# Minibinder interface review: damage-inducible protein DinB

The target is damage-inducible protein DinB from Cytophagales, or possibly one domain of it.

Target sequence: MSFIEEYIAEFEHEAARTRKLLKAIPQDQLQWQPHEKSMTFARLGMHISNLNRWIVTGLTTEAIDFGEVNMRAPKAESVDDILAFFEETLAQAIHQLKQATEDDLQIVWKATFGEKVFMETTRKSLLKNEIKHIVHHRGQLTVFLRMVDAHVPGLFGPSADDRAKQSV

Starting minibinder: SEEEEEEEELEERIEQFVEFARDFIADNRDYLEGLKEILEMLEEEAKKIGGVSEYLMSSLEDLLDEVEEALKQ

Structure prediction before any mutation:
Amino acid sequence: MSFIEEYIAEFEHEAARTRKLLKAIPQDQLQWQPHEKSMTFARLGMHISNLNRWIVTGLTTEAIDFGEVNMRAPKAESVDDILAFFEETLAQAIHQLKQATEDDLQIVWKATFGEKVFMETTRKSLLKNEIKHIVHHRGQLTVFLRMVDAHVPGLFGPSADDRAKQSV
Amino acid sequence: SEEEEEEEELEERIEQFVEFARDFIADNRDYLEGLKEILEMLEEEAKKIGGVSEYLMSSLEDLLDEVEEALKQ
């Protein structure tokens, strides 16, 4: 199985887990945040959804200038807004992954701010990092859910609340 | 308004930059020096314009501290 085929399978599997958590966001707590220096539920949900667009950008460009606004996420007024944006960006990412070739993944990709280059990597490394990013922020989301006493869905099996007393 | 749009654009540039740069801090000293310069400029712009969220201001400050610590190695 090629890297791209394995990546698509992993990405779709992780997306299903992310969807469960986004659906669990309480509608009446969208502006809740654990601290003034933390994201709100709405911002975190849209941020997680927006991460899918880095796959598209990484596969369709060879550089990006962070001195410009590149990927502005819309504001969410509801959980349905967050889910709609998540599904839209997910579909776009999967489409681009299916168009990519293994040779494309060796292309060097650059991050600049104006004329200043501050990072060079390969497209393959960008893709690997995106799953780490999604999992990281999704972990933050599980903590938010706990703090407001919302249900925390099981992602890799039963949640801490659902952890079975049953033997294997 | 034009002022409100300028604040939103600055906030978006900060968010995309900090989130991306946090994951790709390299051991390369030239890149670290470049990151420091960019972060200092963004922090200065945010202080002048105002209206940037405390989340993003703290993210800038935390990342700048991390880069400065890396440069002392």

All structures and binding changes here are a computer model's predictions, not measurements.

## Aromatic and polar contacts along the binder's helices

Step 1 changes the binder's aspartate 23 to asparagine and glutamate 37 to arginine, with no real change in predicted binding. Asn23, in helix 1, keeps the hydrogen bond to target His133 and adds a backbone one to target Asn129. In helix 2, Arg37 replaces a salt bridge to target Lys116 with a pairing of like charges. The effects may cancel, or both may be small. The starting design remains the current lead.

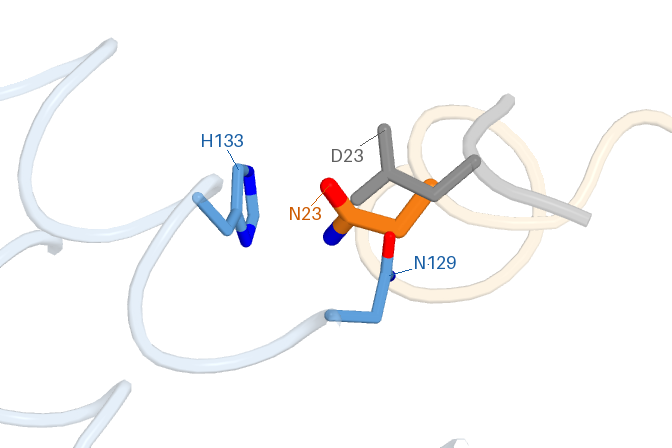
Aspartate 23 to asparagine beside target Asn129 and His133, with the old side chain gray, the new one orange and target residues blue. Here and below, any dashes link polar atoms that lie close in one sampled model; the discussion ignores those that don't recur across predictions.

Step 2, glutamate 8 to glutamine with phenylalanine 20 to arginine, gives a predicted loss. Both sit in helix 1, where Gln8 makes closer contact with target Arg72. Phe20 fills a hydrophobic pocket formed by the target's Trp54, Phe66, Trp109, Ala111, Phe118, Met119 and Leu126. Arg20 gains a salt bridge to target Glu130 but touches only Trp54 and Phe66 of that pocket. Lost hydrophobic packing is the likelier cause, though the mutations are not tested separately. Neither is kept.

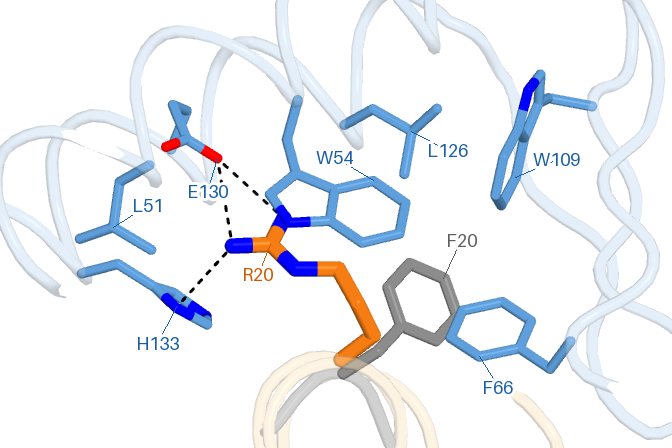
Phenylalanine 20 to arginine among target residues including Trp54, Phe66, Trp109, Leu126 and Glu130.

Step 3 pairs phenylalanine 17 to tyrosine with tyrosine 55 to alanine, and the design is predicted to bind far more weakly. In the current lead, Phe17 of helix 1 nestles among target Phe66, Phe113 and Phe118, while Tyr55 of helix 3 rests against target Lys37, Ser38 and Met39. The mutant cannot be placed reliably, so its contacts are unknown. A hydroxyl may fit poorly among those rings, and alanine offers little surface, but either mutation could be responsible. Both are dropped.

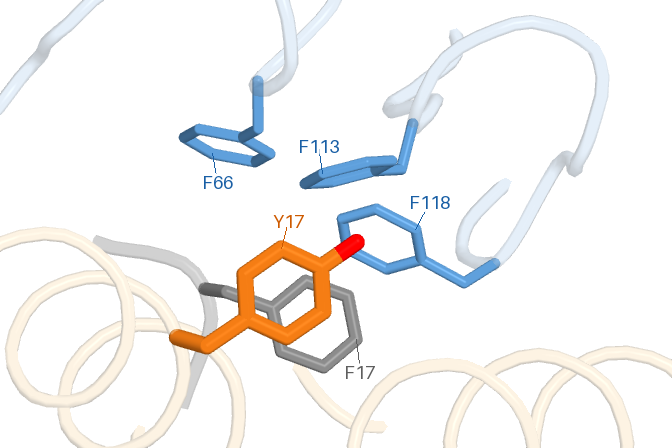
Phenylalanine 17 to tyrosine, with target Phe66, Phe113 and Phe118.

Step 4, isoleucine 38 to leucine with tyrosine 55 to tryptophan, yields a poorer predicted binder and is set aside. In helix 2, Leu38 still meets target Phe113 and Phe118 but loses target Lys116, and the binder's Met41 leaves Phe113. Trp55 trades target Lys37 and Met39 for Arg43 while keeping Ser38. Either shift could contribute, and new contacts from the binder's Glu15 and Gln16 evidently do not compensate.

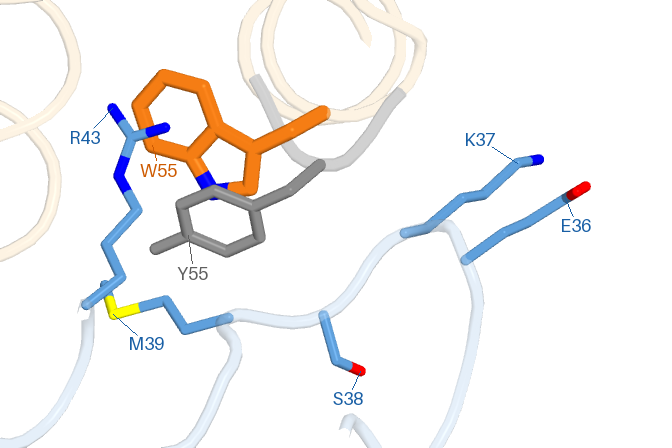
Tyrosine 55 to tryptophan near target Glu36, Lys37, Ser38, Met39 and Arg43.

## Helix 3 beside target Glu36 and Lys37

Step 5 mutates glutamate 54 to proline, and predicted binding holds level. The binder's Glu54 only grazes target Glu36 and Lys37, whereas proline sits against both. That extra contact brings no evident benefit, so the current lead stands.

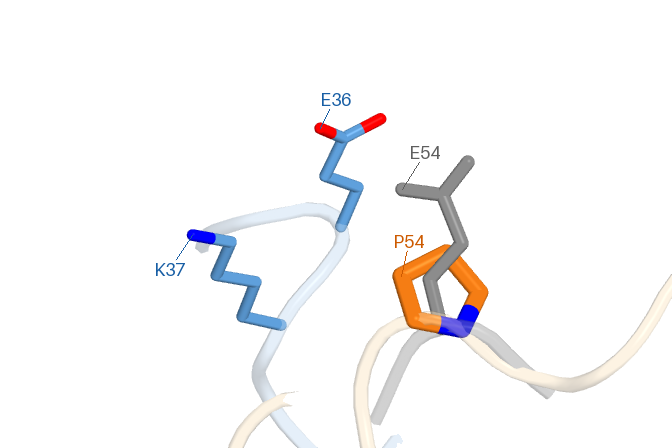
Glutamate 54 to proline next to target Glu36 and Lys37.

Step 6, glutamate 54 to lysine, is also neutral in the prediction and is not kept. The binder's Lys54 forms a salt bridge with target Glu36. Since acid, base and proline fare alike, this is probably a peripheral position, where water would weaken an ion pair.

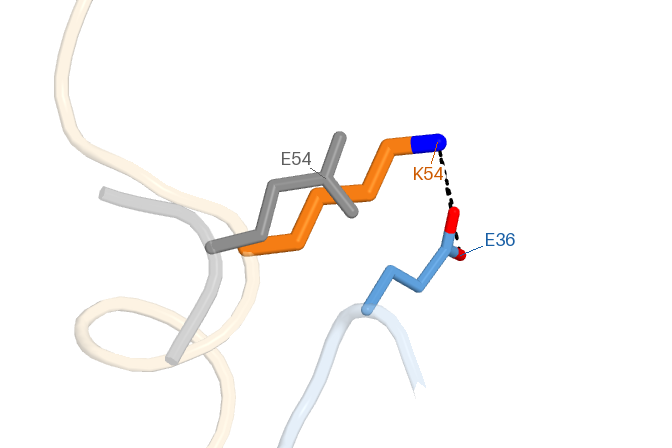
Glutamate 54 to lysine with target Glu36.

## The target's strands and histidines

Step 7 changes glycine 34 to asparagine for a predicted gain. Gly34, in helix 2, scarcely reaches target Lys116. Asparagine lies against that lysine and hydrogen bonds to the backbone of target Val117. A strand's exposed backbone offers well-oriented polar partners, which plausibly explains why a short amide suits it. This design becomes the current lead.

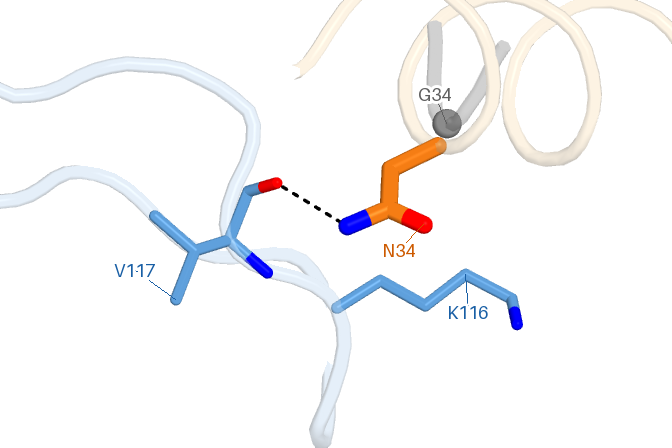
Glycine 34 to asparagine beside target Lys116 and Val117.

With glutamate 19 to lysine in step 8, the design is predicted to bind more weakly. Glu19, in helix 1, hydrogen bonds to target His47, while lysine finds no lasting partner. A positive charge probably suits this region of histidines and nearby target Arg43 less well than a carboxylate does. Glu19 stays.

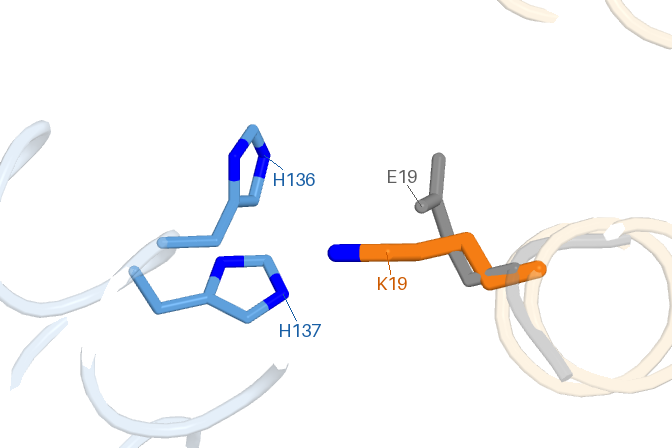
Glutamate 19 to lysine near target His136 and His137, with the old binder laid onto the new pose.

Step 9, isoleucine 38 to methionine, brings a large predicted loss and is discarded. Like leucine in step 4, methionine keeps target Phe113 and Phe118 but loses target Lys116. The binder's Glu37 also loses its packing against Lys116, its Leu42 leaves Phe113, and its Glu19 no longer bonds to target His47. Hydrophobicity alone seems insufficient: isoleucine's compact, beta-branched shape may seat helix 2 better than either replacement.

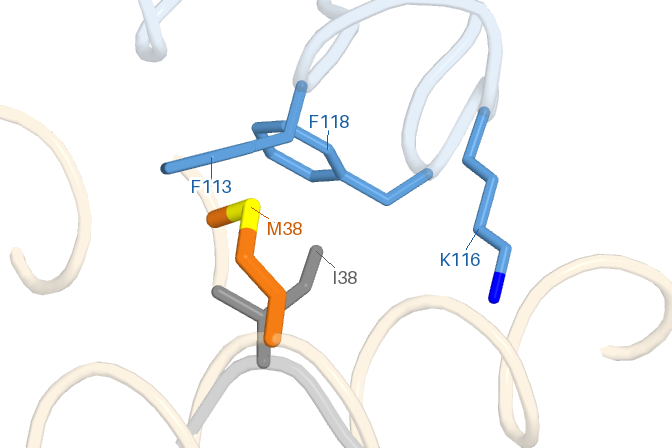
Isoleucine 38 to methionine with target Phe113, Lys116 and Phe118.

Step 10 combines phenylalanine 24 to histidine with tyrosine 55 to isoleucine, leaving predicted binding about unchanged. In helix 1, His24 keeps target Met119 and exchanges target Leu126 and Asn129 for His133. Ile55 keeps target Lys37 and swaps Met39 for Glu36. The binder's Glu15 and Gln16 also gain polar contacts with target Arg72. Tyrosine is thus not essential at binder position 55, at least in this pairing. The current lead is retained.

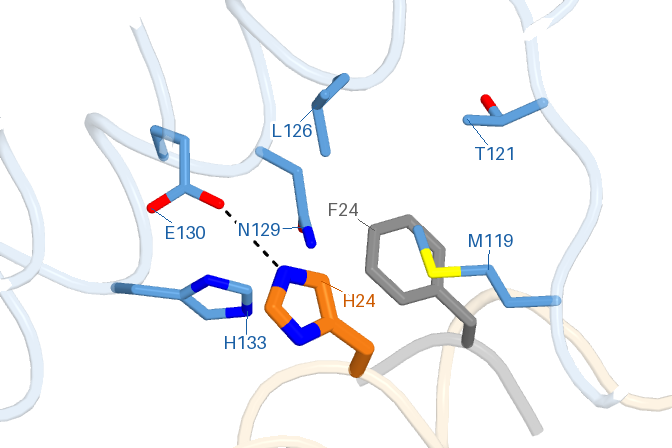
Phenylalanine 24 to histidine among target residues including Met119, Leu126, Asn129 and His133.

## The target's Phe66 to Arg72 loop and neighboring surfaces

In step 11, glutamine 16 to phenylalanine makes no appreciable predicted difference and is not adopted. Gln16, in helix 1, touches target Phe66 and Met71, whereas the new ring reaches target Trp54, Phe66 and Phe118. However, the binder's Phe17 loses Phe66, and its Phe20 loses both Trp54 and Phe66. The added ring appears to take over surface the binder already covers.

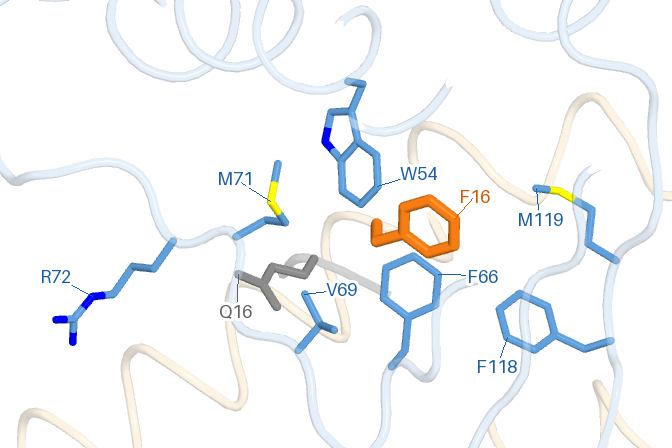
Glutamine 16 to phenylalanine among target residues including Trp54, Phe66, Met71 and Phe118.

Step 12, asparagine 28 to proline, produces a much poorer predicted binder and is dropped. Asn28, in the loop between helices 1 and 2, touches target Met119 and hydrogen bonds to the backbone of target Glu120. Proline holds neither contact, and the binder's Tyr31 leaves target Val117. Proline cannot donate a hydrogen bond and restricts the backbone, so it may distort the turn as well as remove a contact.

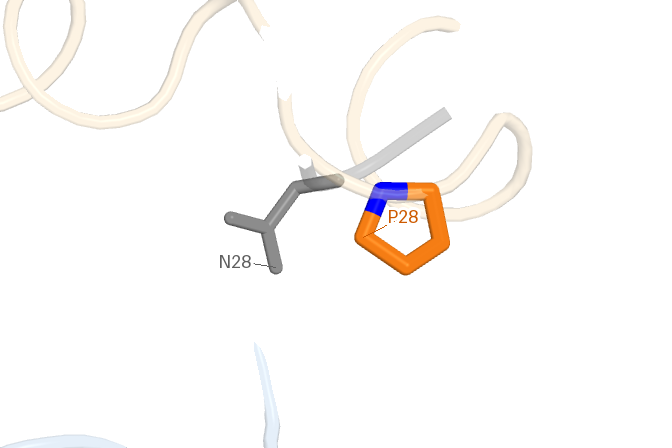
Asparagine 28 to proline, with the old binder laid onto the new pose and no target residue near enough to draw.

After step 13, glutamine 16 to glycine, the design is predicted to bind more tightly. Glycine gives up the packing against target Phe66 and Met71, only brushing Phe66 and Arg72, and the surrounding polar contacts rearrange. The binder's Glu15 moves its salt bridge from target Arg43 to Arg72, its Glu19 switches from target His47 to Arg43, and its Asp23 bonds to His47. Removing the side chain may let helix 1 settle better, which fits the lack of benefit from phenylalanine. This is now the current lead.

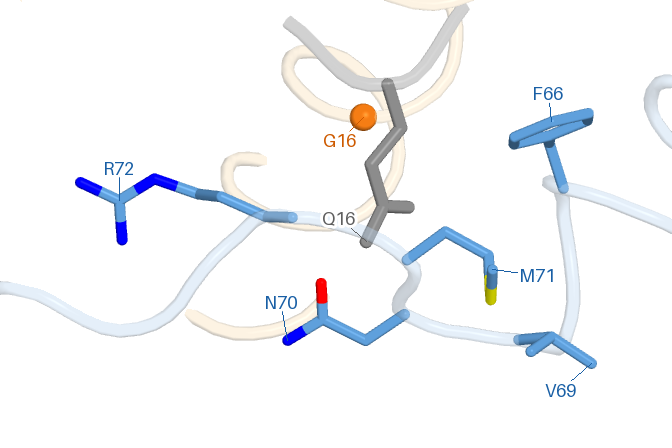
Glutamine 16 to glycine beside target Phe66, Val69, Asn70, Met71 and Arg72.

A predicted loss follows step 14, glutamate 19 to leucine with methionine 41 to isoleucine. Leu19 touches target His47 but cannot form the salt bridge to target Arg43, and the binder's Asp23 loses its hydrogen bonds to target His47, His133 and His137. In helix 2, Ile41 fails to hold methionine's contacts with target Phe113 and Lys116. The result agrees with step 8 in suggesting a preference for an acid at position 19, though Ile41 may share the cost. Neither is carried forward.

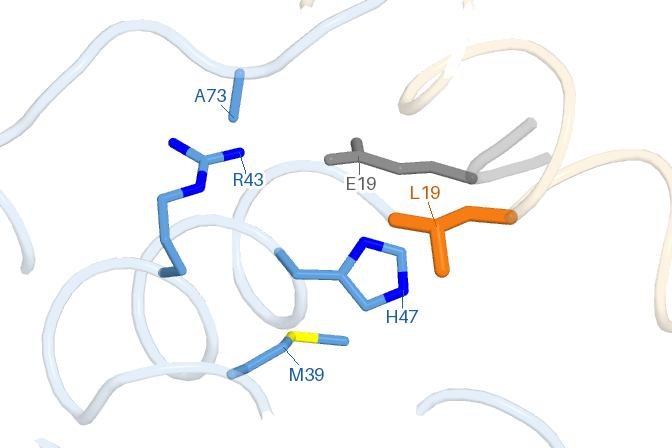
Glutamate 19 to leucine with target Met39, Arg43, His47 and Ala73.

Step 15 changes arginine 13 to isoleucine and asparagine 34 to alanine, and the result is predicted to bind more weakly. Arg13, in helix 1, runs along target Glu68, Val69 and Asn70 and hydrogen bonds to the backbone of target Gly67. Isoleucine contacts target Phe113 instead. Ala34 gives up asparagine's hydrogen bonds to the backbone of target Val117 and Phe118. Both mutations remove bonds to the target's main chain, so either may matter, and both are reverted.

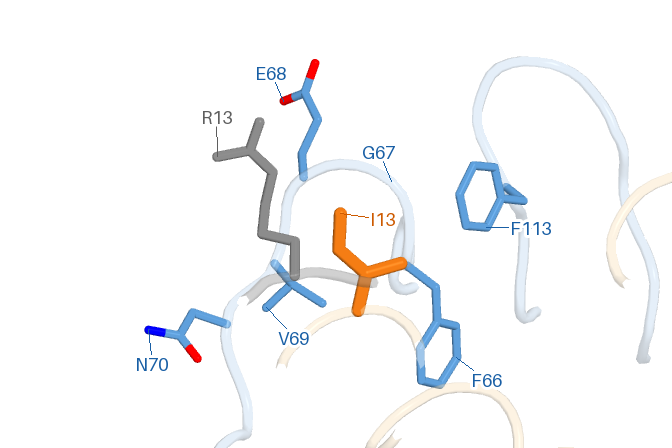
Arginine 13 to isoleucine with target Phe66 through Asn70 and Phe113.

Step 16, tyrosine 31 to asparagine, is neither a predicted gain nor a loss. Tyr31, in helix 2, lies against target Phe118 and Met119 and hydrogen bonds to the backbone of target Glu120. Asparagine loses that bond and touches target Val117 and Phe118. The contacts do not explain why this costs so little. The current lead keeps tyrosine.

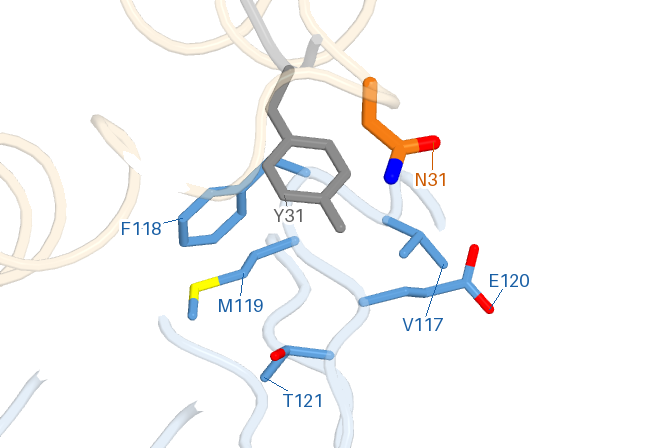
Tyrosine 31 to asparagine along target Val117 through Thr121.

Step 17, glutamate 12 to alanine with glutamate 15 to leucine, gives a better predicted binder. In helix 1, Ala12 loses a hydrogen bond to target Asn70 and most of its contact with target Arg72. Leu15 stays against Arg72 without the former salt bridge. The binder's Glu19 now touches Arg72 too, and its Asp62 gains target Lys37, while its Met41 leaves target Phe113. Less crowding of negative charge, or better helix formation by alanine and leucine, could explain the gain, but neither mutation is isolated. Both enter the current lead.

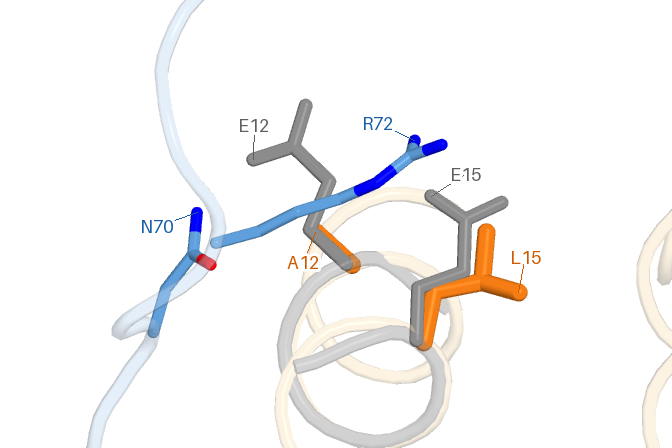
Glutamate 12 to alanine and glutamate 15 to leucine beside target Asn70 and Arg72.

## The resulting complex

The best design overall is that of step 17, which carries glycine 34 to asparagine, glutamine 16 to glycine, glutamate 12 to alanine and glutamate 15 to leucine. It is predicted to bind far more tightly than the start, with a confidently modelled interface.

Final minibinder: SEEEEEEEELEARILGFVEFARDFIADNRDYLENLKEILEMLEEEAKKIGGVSEYLMSSLEDLLDEVEEALKQ

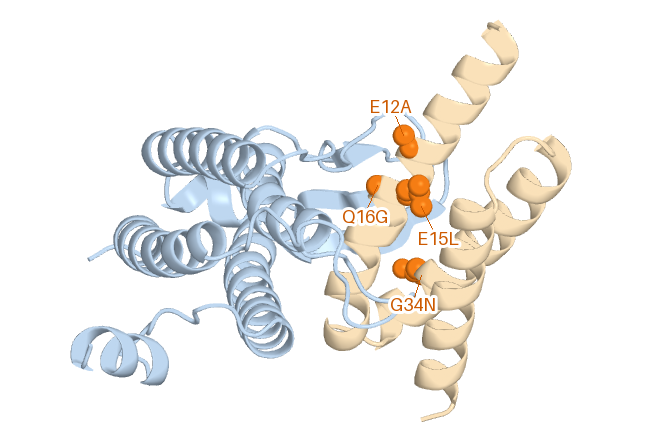
The whole final complex, with the target pale blue, the binder pale orange and the side chains that differ from the start as orange spheres.

## What this target wants from a binder

The predictions favor a hydrophobic center. The binder's Phe20 fills the pocket around target Trp54 and Trp109, its Phe17 meets target Phe66, Phe113 and Phe118, and its Ile38 lies against target Phe113, Lys116 and Phe118. The evidence for isoleucine is direct, while that for the phenylalanines comes from paired mutations.

Around this center, they favor polar side chains that reach the target's backbone, most clearly Asn34 at the strand and probably Arg13 at the loop. An acid suits binder position 19, facing target Arg43 and Arg72, and the binder's Asp23 bonds to the histidines, although asparagine is tolerated there in a paired mutation. Beside the target's Phe66 to Arg72 loop, the preference is for glycine at binder position 16 and the uncharged combination of Ala12 and Leu15. Binder positions 31 and 54 look permissive.

The predictions argue most strongly against methionine at binder position 38, proline at 28 and the combination of Tyr17 with Ala55. They also disfavor lysine at 19 and probably arginine at 20. An added salt bridge or ring offers no assured predicted gain, especially at the rim or where it displaces existing packing.